Computational substitutions in a minibinder against a BFN domain-containing protein

The most distinctive feature of this site is a phenylalanine side chain on a strand of the target, a greasy aromatic patch among more polar neighbours. The target is a BFN domain-containing protein from an unclassified member of the Armatimonadota, and the binder is a 94-residue minibinder. The reported effects all rest on an interface score from a structure prediction model, so structures and outcomes alike are computed, not measured.

Target sequence: MGELVEVQVEGVFAAENNGNISRFVLVTDGERRLPIMIGPYEASAISLALEGTHPDRPMTHDLLRNIVDKLGATLTRVVIDDLWNGTYYAKLYFRTDKEEMEIDSRPSDAIALSIRFGSTILVSDGILETGLEE
Starting binder sequence: EEEESIEELFEPLFAPAKKYGKGSFRISFTLPESVKKNEERFLKALITLAKFLIRIFRREADDDGDDDNEEAIESLEKILDYFKDKLKELRRRR

That phenylalanine is the target's Phe13. In the starting model, Phe29 and Leu31 on the binder's first strand and Leu46 and Leu49 on its third helix all lay against it. The strand also paired with the target through backbone hydrogen bonds to Val12, Ala14 and Glu16. Further along the helix, Phe52, Leu53 and Ile56 covered the target's Phe24, while Phe25, Phe57 and Asn69 met its Asn17. Each candidate below was compared with the working design, which changed only when a candidate improved on it.

The first candidate had serine in place of Thr48, a helix 3 residue that lay against the target's Arg33. Computed binding stayed level, and the working design was unchanged. Ser48 only grazed the target's Leu26, Arg33 and Leu132, and the binder's Ile56 lost its contact with Phe24. Serine is a slightly smaller hydroxyl residue, so the change was probably too mild to matter.

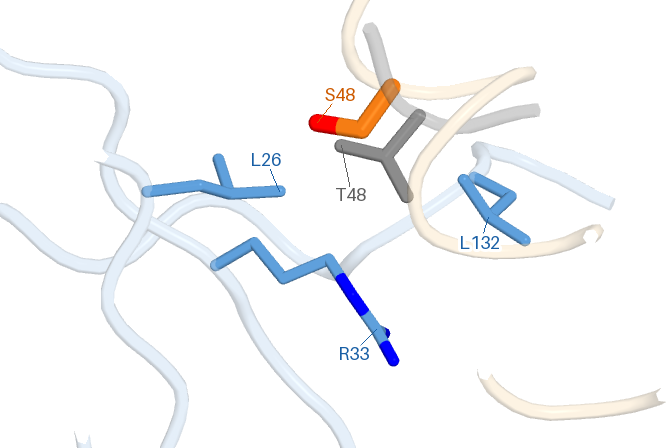
Serine (orange) in place of the binder's Thr48 (gray), with the target's Leu26, Arg33 and Leu132 in blue. These views use one predicted model apiece and draw its polar contacts as dashes; the discussion ignores those that don't recur across predictions.

Next came glycine in place of Lys44, on the same helix, whose side chain made slight contact with the target's Arg33. The modelled interface neither gained nor lost, and the lysine stayed. Gly44 still just reached Arg33. Two positive charges have little to offer each other, which may be why losing the lysine cost nothing.

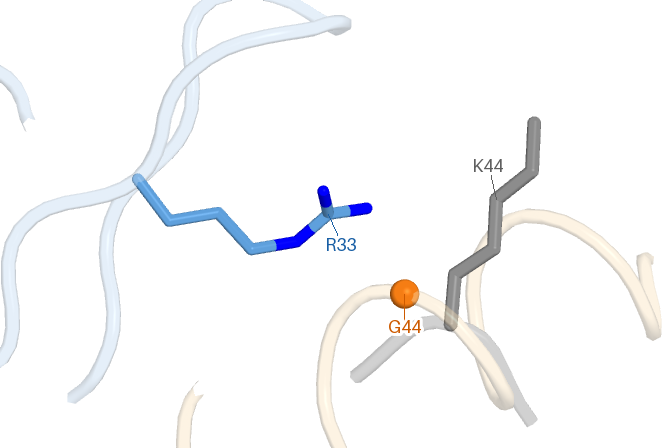
Glycine in place of the binder's Lys44, shown with the target's Arg33.

Another candidate carried glycine in place of Ser24, a loop residue lightly touching the target's Glu16, Asn17 and Asn18. Computed binding was essentially unchanged, so the serine was retained. Gly24 made the same light contacts, while the binder's Asp68 gained packing and a hydrogen bond to Asn18. The serine side chain had probably been contributing little.

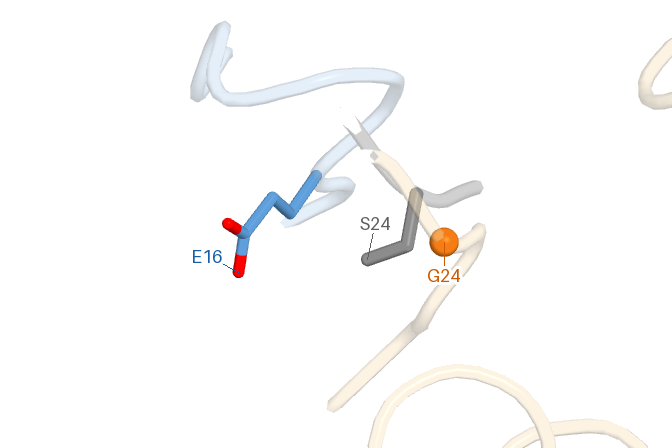
Glycine in place of the binder's Ser24, shown with the target's Glu16.

Glutamine in place of Ala45 was tried on helix 3, where the alanine sat against the target's Glu10. The modelled interface deteriorated, and the working design kept its alanine. The new side chain could not be placed reliably, so its contacts are unknown. Glutamine is much larger than alanine, and the space here may be too small for it.

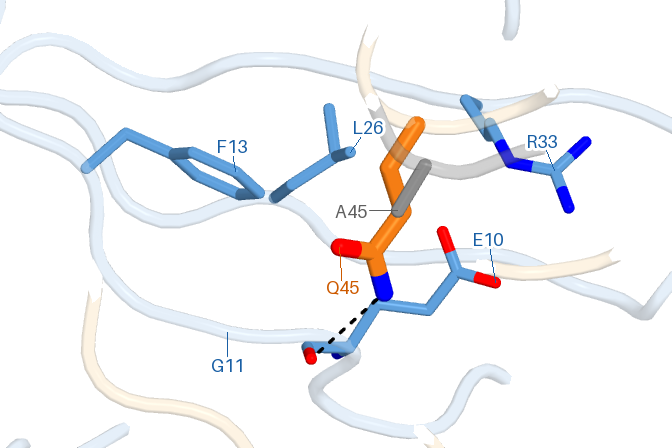
Glutamine in place of the binder's Ala45, with the target's Glu10, Gly11, Phe13, Leu26 and Arg33.

In the following candidate, phenylalanine stood in place of Tyr20, a loop residue with no steady contact with the target. Computed binding did not move appreciably, and the tyrosine remained. Phe20 made no steady contact either, so the lost hydroxyl probably had no partner on the target to miss it.

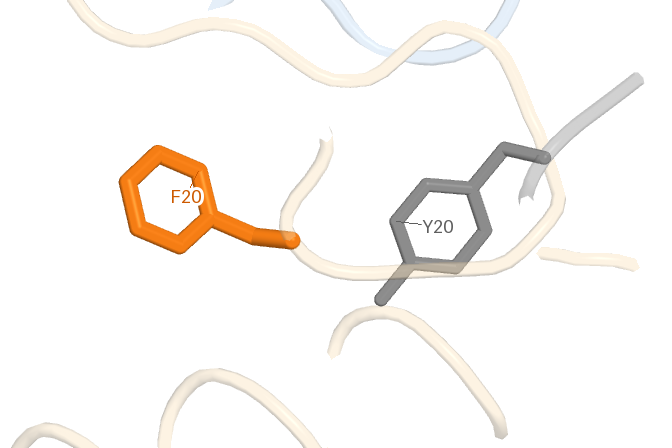
Phenylalanine in place of the binder's Tyr20, the old binder laid onto the new pose, with no target residue close enough to be drawn.

Isoleucine in place of Phe29 tested the strand residue that lay against the target's Phe13. The modelled interface came out about even, and the phenylalanine was kept. Ile29 still covered Phe13. Both side chains are nonpolar, which seems to be enough to preserve this contact without an aromatic ring.

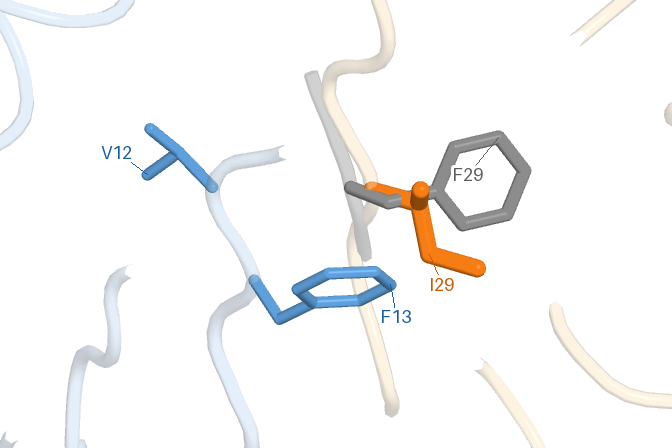
Isoleucine in place of the binder's Phe29, with the target's Val12 and Phe13.

A candidate with lysine in place of Arg26 changed a strand residue joined to the target's Glu16 by a backbone-to-backbone hydrogen bond. It matched the working design, which went forward with its arginine. The same backbone bond was present with Lys26. Since the positive charge was also retained, little of consequence had probably changed.

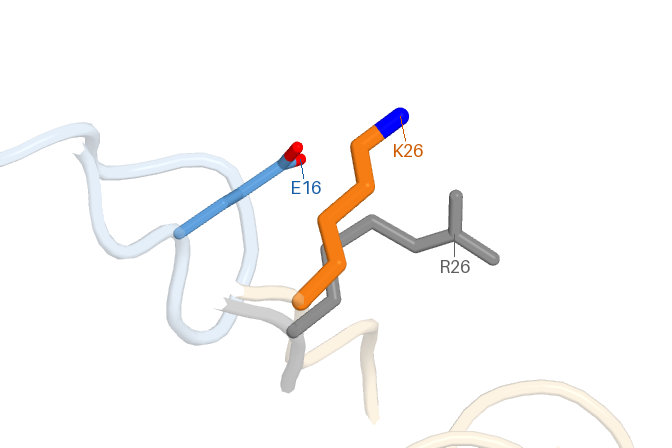
Lysine in place of the binder's Arg26, with the target's Glu16.

Valine in place of Phe25 altered the strand residue that met the target's Asn17. Computed binding again held steady, and the phenylalanine stayed in place. Val25 kept the Asn17 contact; elsewhere, Lys44 reached the target's Leu132 and Ile56 lost its hold on Phe24. A large aromatic side chain therefore appeared dispensable here.

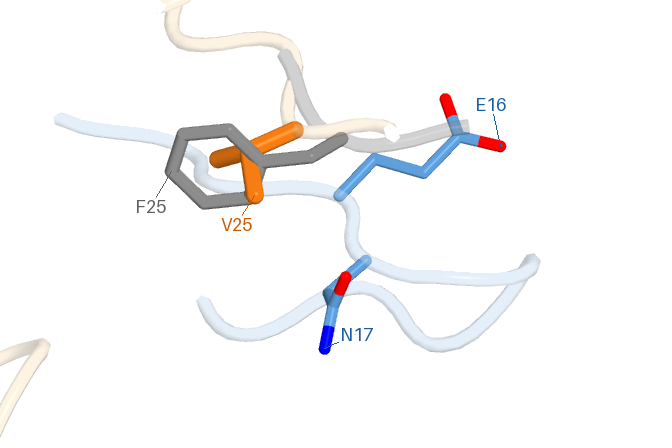
Valine in place of the binder's Phe25, with the target's Glu16 and Asn17.

Leucine in place of Asp68 came next, in a loop where the aspartate lightly brushed the target's Asn18. The difference was negligible, and the aspartate was retained. Leu68 had no steady contact with the target. So slight a contact was probably worth little, whatever the side chain's charge.

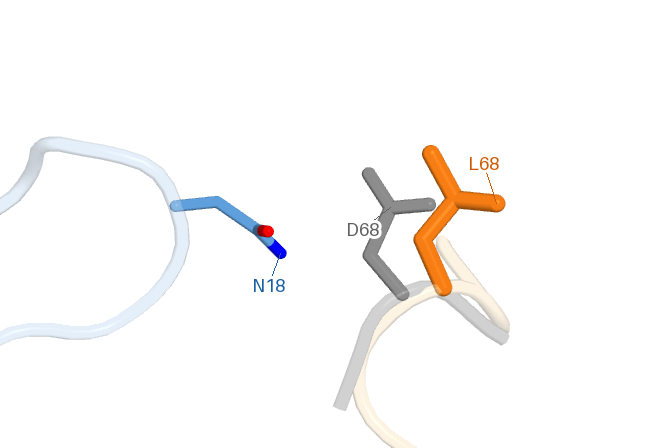
Leucine in place of the binder's Asp68, with the target's Asn18.

Then tyrosine was put in place of Phe57, near the end of helix 3, where the phenylalanine rested on the target's Asn17. The modelled interface improved, and Tyr57 joined the working design. It kept the same Asn17 contact, with no new hydrogen bond. The added hydroxyl may suit polar surroundings better, but the contacts alone do not explain the gain.

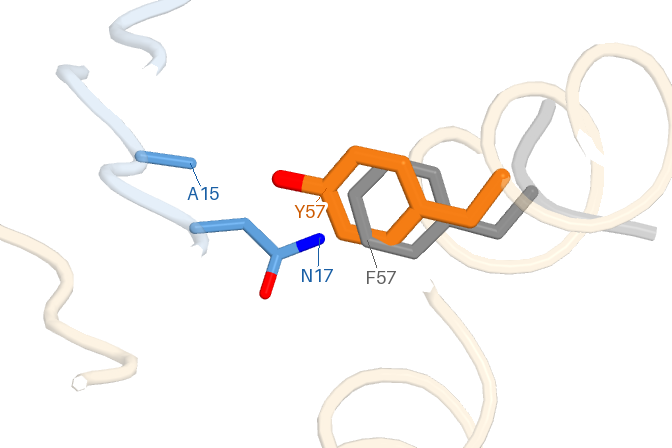
Tyrosine in place of the binder's Phe57, with the target's Ala15 and Asn17.

With Tyr57 now in place, glutamine was tried in place of Lys44, which in this model lay along the target's Arg33. Computed binding showed no meaningful change, so the lysine stayed. Gln44 still packed there and added a hydrogen bond to Arg33. Removing the like charge may have allowed that bond, yet it brought no overall benefit.

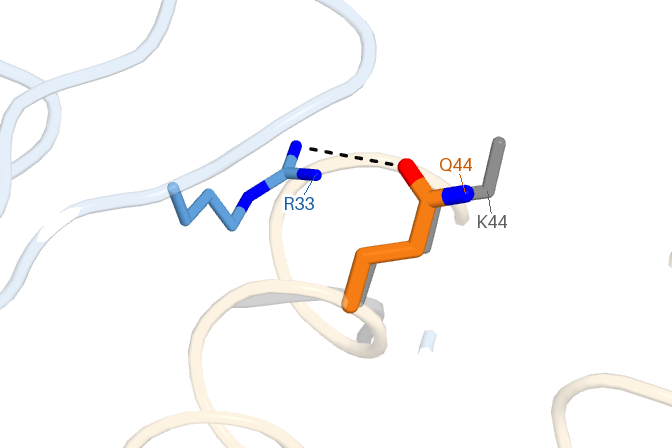
Glutamine in place of the binder's Lys44, with the target's Arg33.

Alanine in place of Leu53 cut back a helix 3 side chain that nestled against the target's Ala15 and Phe24. Computed binding went down sharply, and the leucine was kept. Ala53 had no reliable placement. The smaller side chain probably left too little nonpolar surface to cover this part of the target.

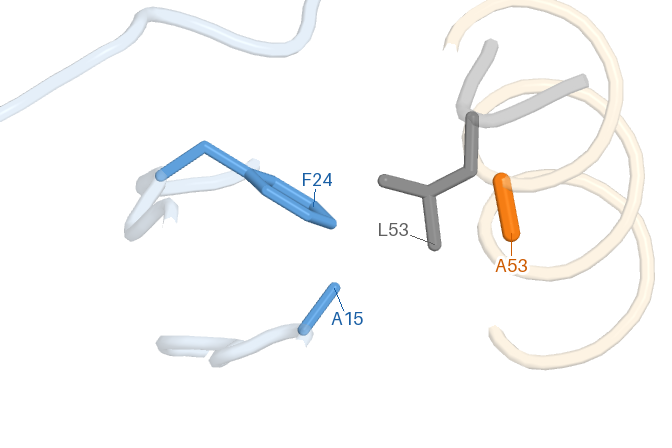
Alanine in place of the binder's Leu53, with the target's Ala15 and Phe24.

A further candidate placed tyrosine in place of Phe25, the strand residue touching the target's Asn17. The modelled interface deteriorated, and the phenylalanine remained. Tyr25 both packed on Asn17 and hydrogen-bonded to it, but Ser24 lost its backbone bond with the target's Asn18. That loss may have outweighed the new polar contact, though the evidence is thin.

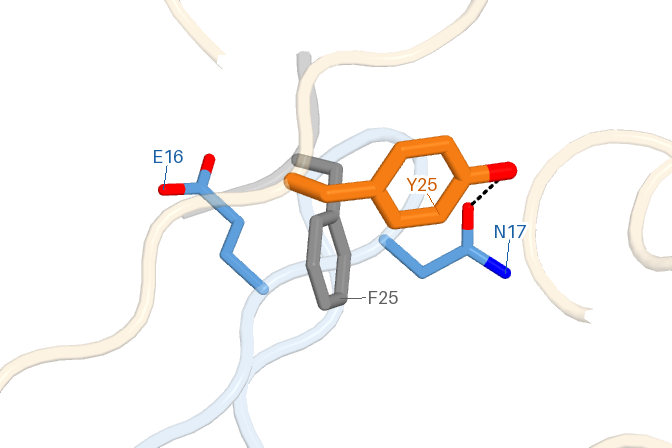
Tyrosine in place of the binder's Phe25, with the target's Glu16 and Asn17.

Methionine in place of Phe25 was tested at the same Asn17 contact. Here computed binding was on a par with the working design, which was left as it was. Met25 made only faint contact with Glu16 and Asn17, and the binder's Pro32 no longer touched Glu10. As with valine, a nonpolar side chain without a ring was apparently adequate.

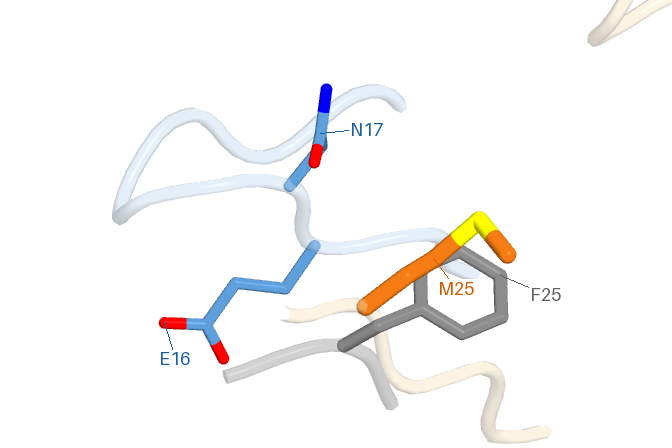
Methionine in place of the binder's Phe25, with the target's Glu16 and Asn17.

Asparagine in place of Phe29 returned to the strand residue covering the target's Phe13. The modelled interface deteriorated badly, and Phe29 was retained. Asn29 could not be positioned with confidence. Isoleucine had been tolerated here, so the likely problem is a polar side chain facing a greasy aromatic one.

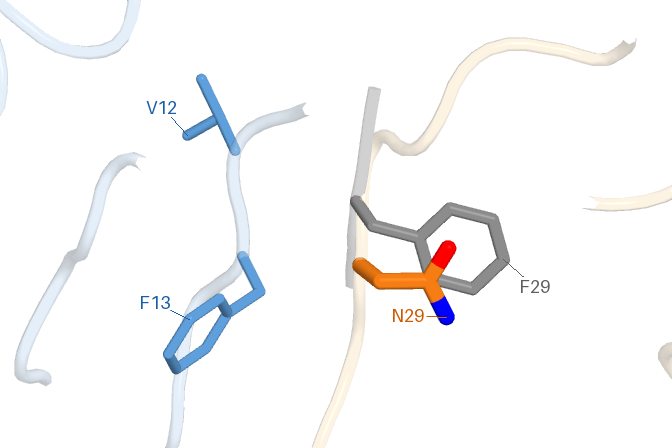
Asparagine in place of the binder's Phe29, with the target's Val12 and Phe13.

Asparagine was also tried in place of Leu53, the residue set against Ala15 and Phe24 of the target. Computed binding went down, though less severely than with alanine, and the leucine stayed. Asn53 still met Phe24, and Phe25 picked up Ala15, but Asn69 lost its hydrogen bond to Asn17. Polarity probably makes asparagine a poor substitute for leucine in this nonpolar contact.

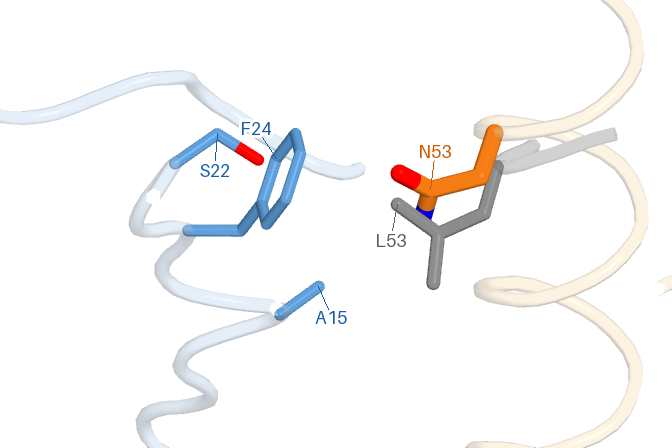
Asparagine in place of the binder's Leu53, with the target's Ala15, Ser22 and Phe24.

Serine in place of Pro32 changed a loop residue that leaned on the target's Glu10 and Leu50. The modelled interface improved, and Ser32 was carried forward. Its side chain hydrogen-bonded to the backbone of Val9 and Glu10, and its own backbone bonded to that of Glu10; the Leu50 contact disappeared. Lys51 also gained a bond to the backbone of the target's Glu133. Serine can form hydrogen bonds that proline cannot, a likely source of the gain.

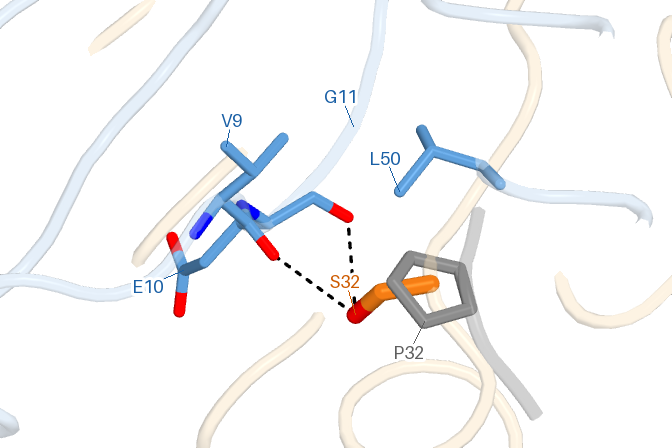
Serine in place of the binder's Pro32, with the target's Val9, Glu10, Gly11 and Leu50.

On the design now holding Tyr57 and Ser32, alanine was placed in place of Leu49, a helix 3 residue against the target's Phe13. Computed binding went up markedly, and Ala49 was adopted. It touched both Phe13 and Phe24, Thr48 reached Leu26, and the backbone of Asp68 hydrogen-bonded to Asn18, although Phe25 lost Asn17. The smaller side chain may have made room for a better overall fit.

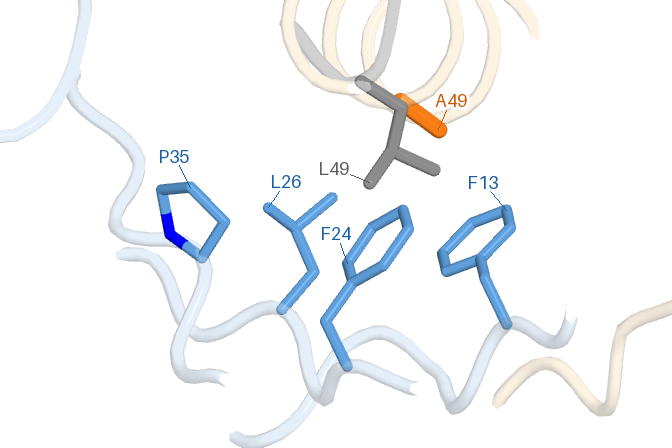
Alanine in place of the binder's Leu49, with the target's Phe13, Phe24, Leu26 and Pro35.

Phenylalanine in place of Leu46 enlarged another helix 3 side chain lying on the target's Phe13. The modelled interface was no better and no worse, so the leucine stayed. Phe46 kept that contact. Thr30 gained a hydrogen bond to Ser47, and Lys44 and Ile47 reached Leu132, while Leu31 lost Phe13 and Thr48 lost Leu132. These exchanges may have cancelled out.

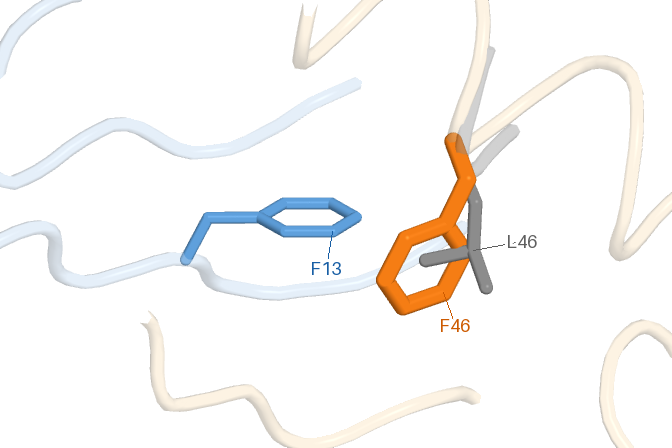
Phenylalanine in place of the binder's Leu46, with the target's Phe13.

The overall best was therefore the working design with Tyr57, Ser32 and Ala49, whose modelled interface was far better than that of the start.

Final binder sequence: EEEESIEELFEPLFAPAKKYGKGSFRISFTLSESVKKNEERFLKALITAAKFLIRIYRREADDDGDDDNEEAIESLEKILDYFKDKLKELRRRR

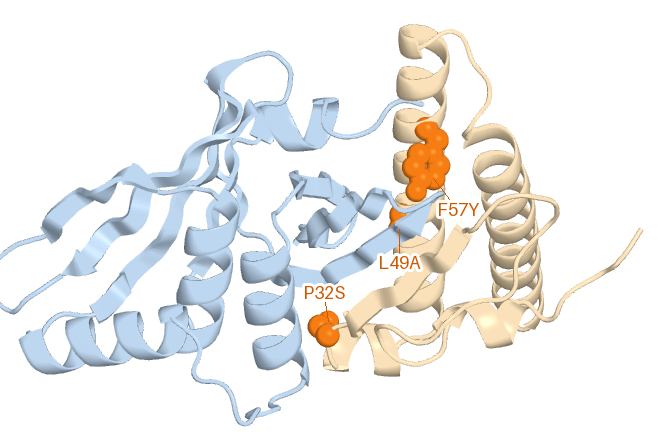
The whole final complex, target pale blue and binder pale orange, with the side chains that differ from the start as orange spheres.

What the predictions favor is a binder strand paired with the target's strand, backed by a helix with a nonpolar face. In the final model, the backbones of Ser24, Arg26, Ser28, Thr30 and Ser32 hydrogen-bond to the target, from Asn18 along to Glu10. Position 29 needs a nonpolar side chain over Phe13: phenylalanine and isoleucine served equally, and asparagine failed badly. Position 53 favors leucine against Ala15 and Phe24, since both a smaller and a polar replacement hurt.

Size matters along the helix, but not uniformly. Small alanine is favored at position 49, and at 45 it outdid glutamine, whereas position 46 accepted leucine or phenylalanine. Serine is preferred to proline at 32, where hydrogen bonds to the target's backbone became available. Tyrosine is preferred to phenylalanine at 57 beside Asn17, for reasons still unclear, yet the same exchange at 25 was harmful, so a tyrosine near Asn17 is no general remedy. Position 25 otherwise tolerated phenylalanine, valine or methionine.

The side chains tried at 20, 24, 26, 44, 48 and 68 made little difference, leaving some freedom there. Phe52, against Phe24, Pro35 and Met37, and Asn69, bonded to Asn17, look useful in the final model but were never varied. The main things to avoid are polar side chains facing Phe13 or Phe24, and bulk where the helix sits close to the target.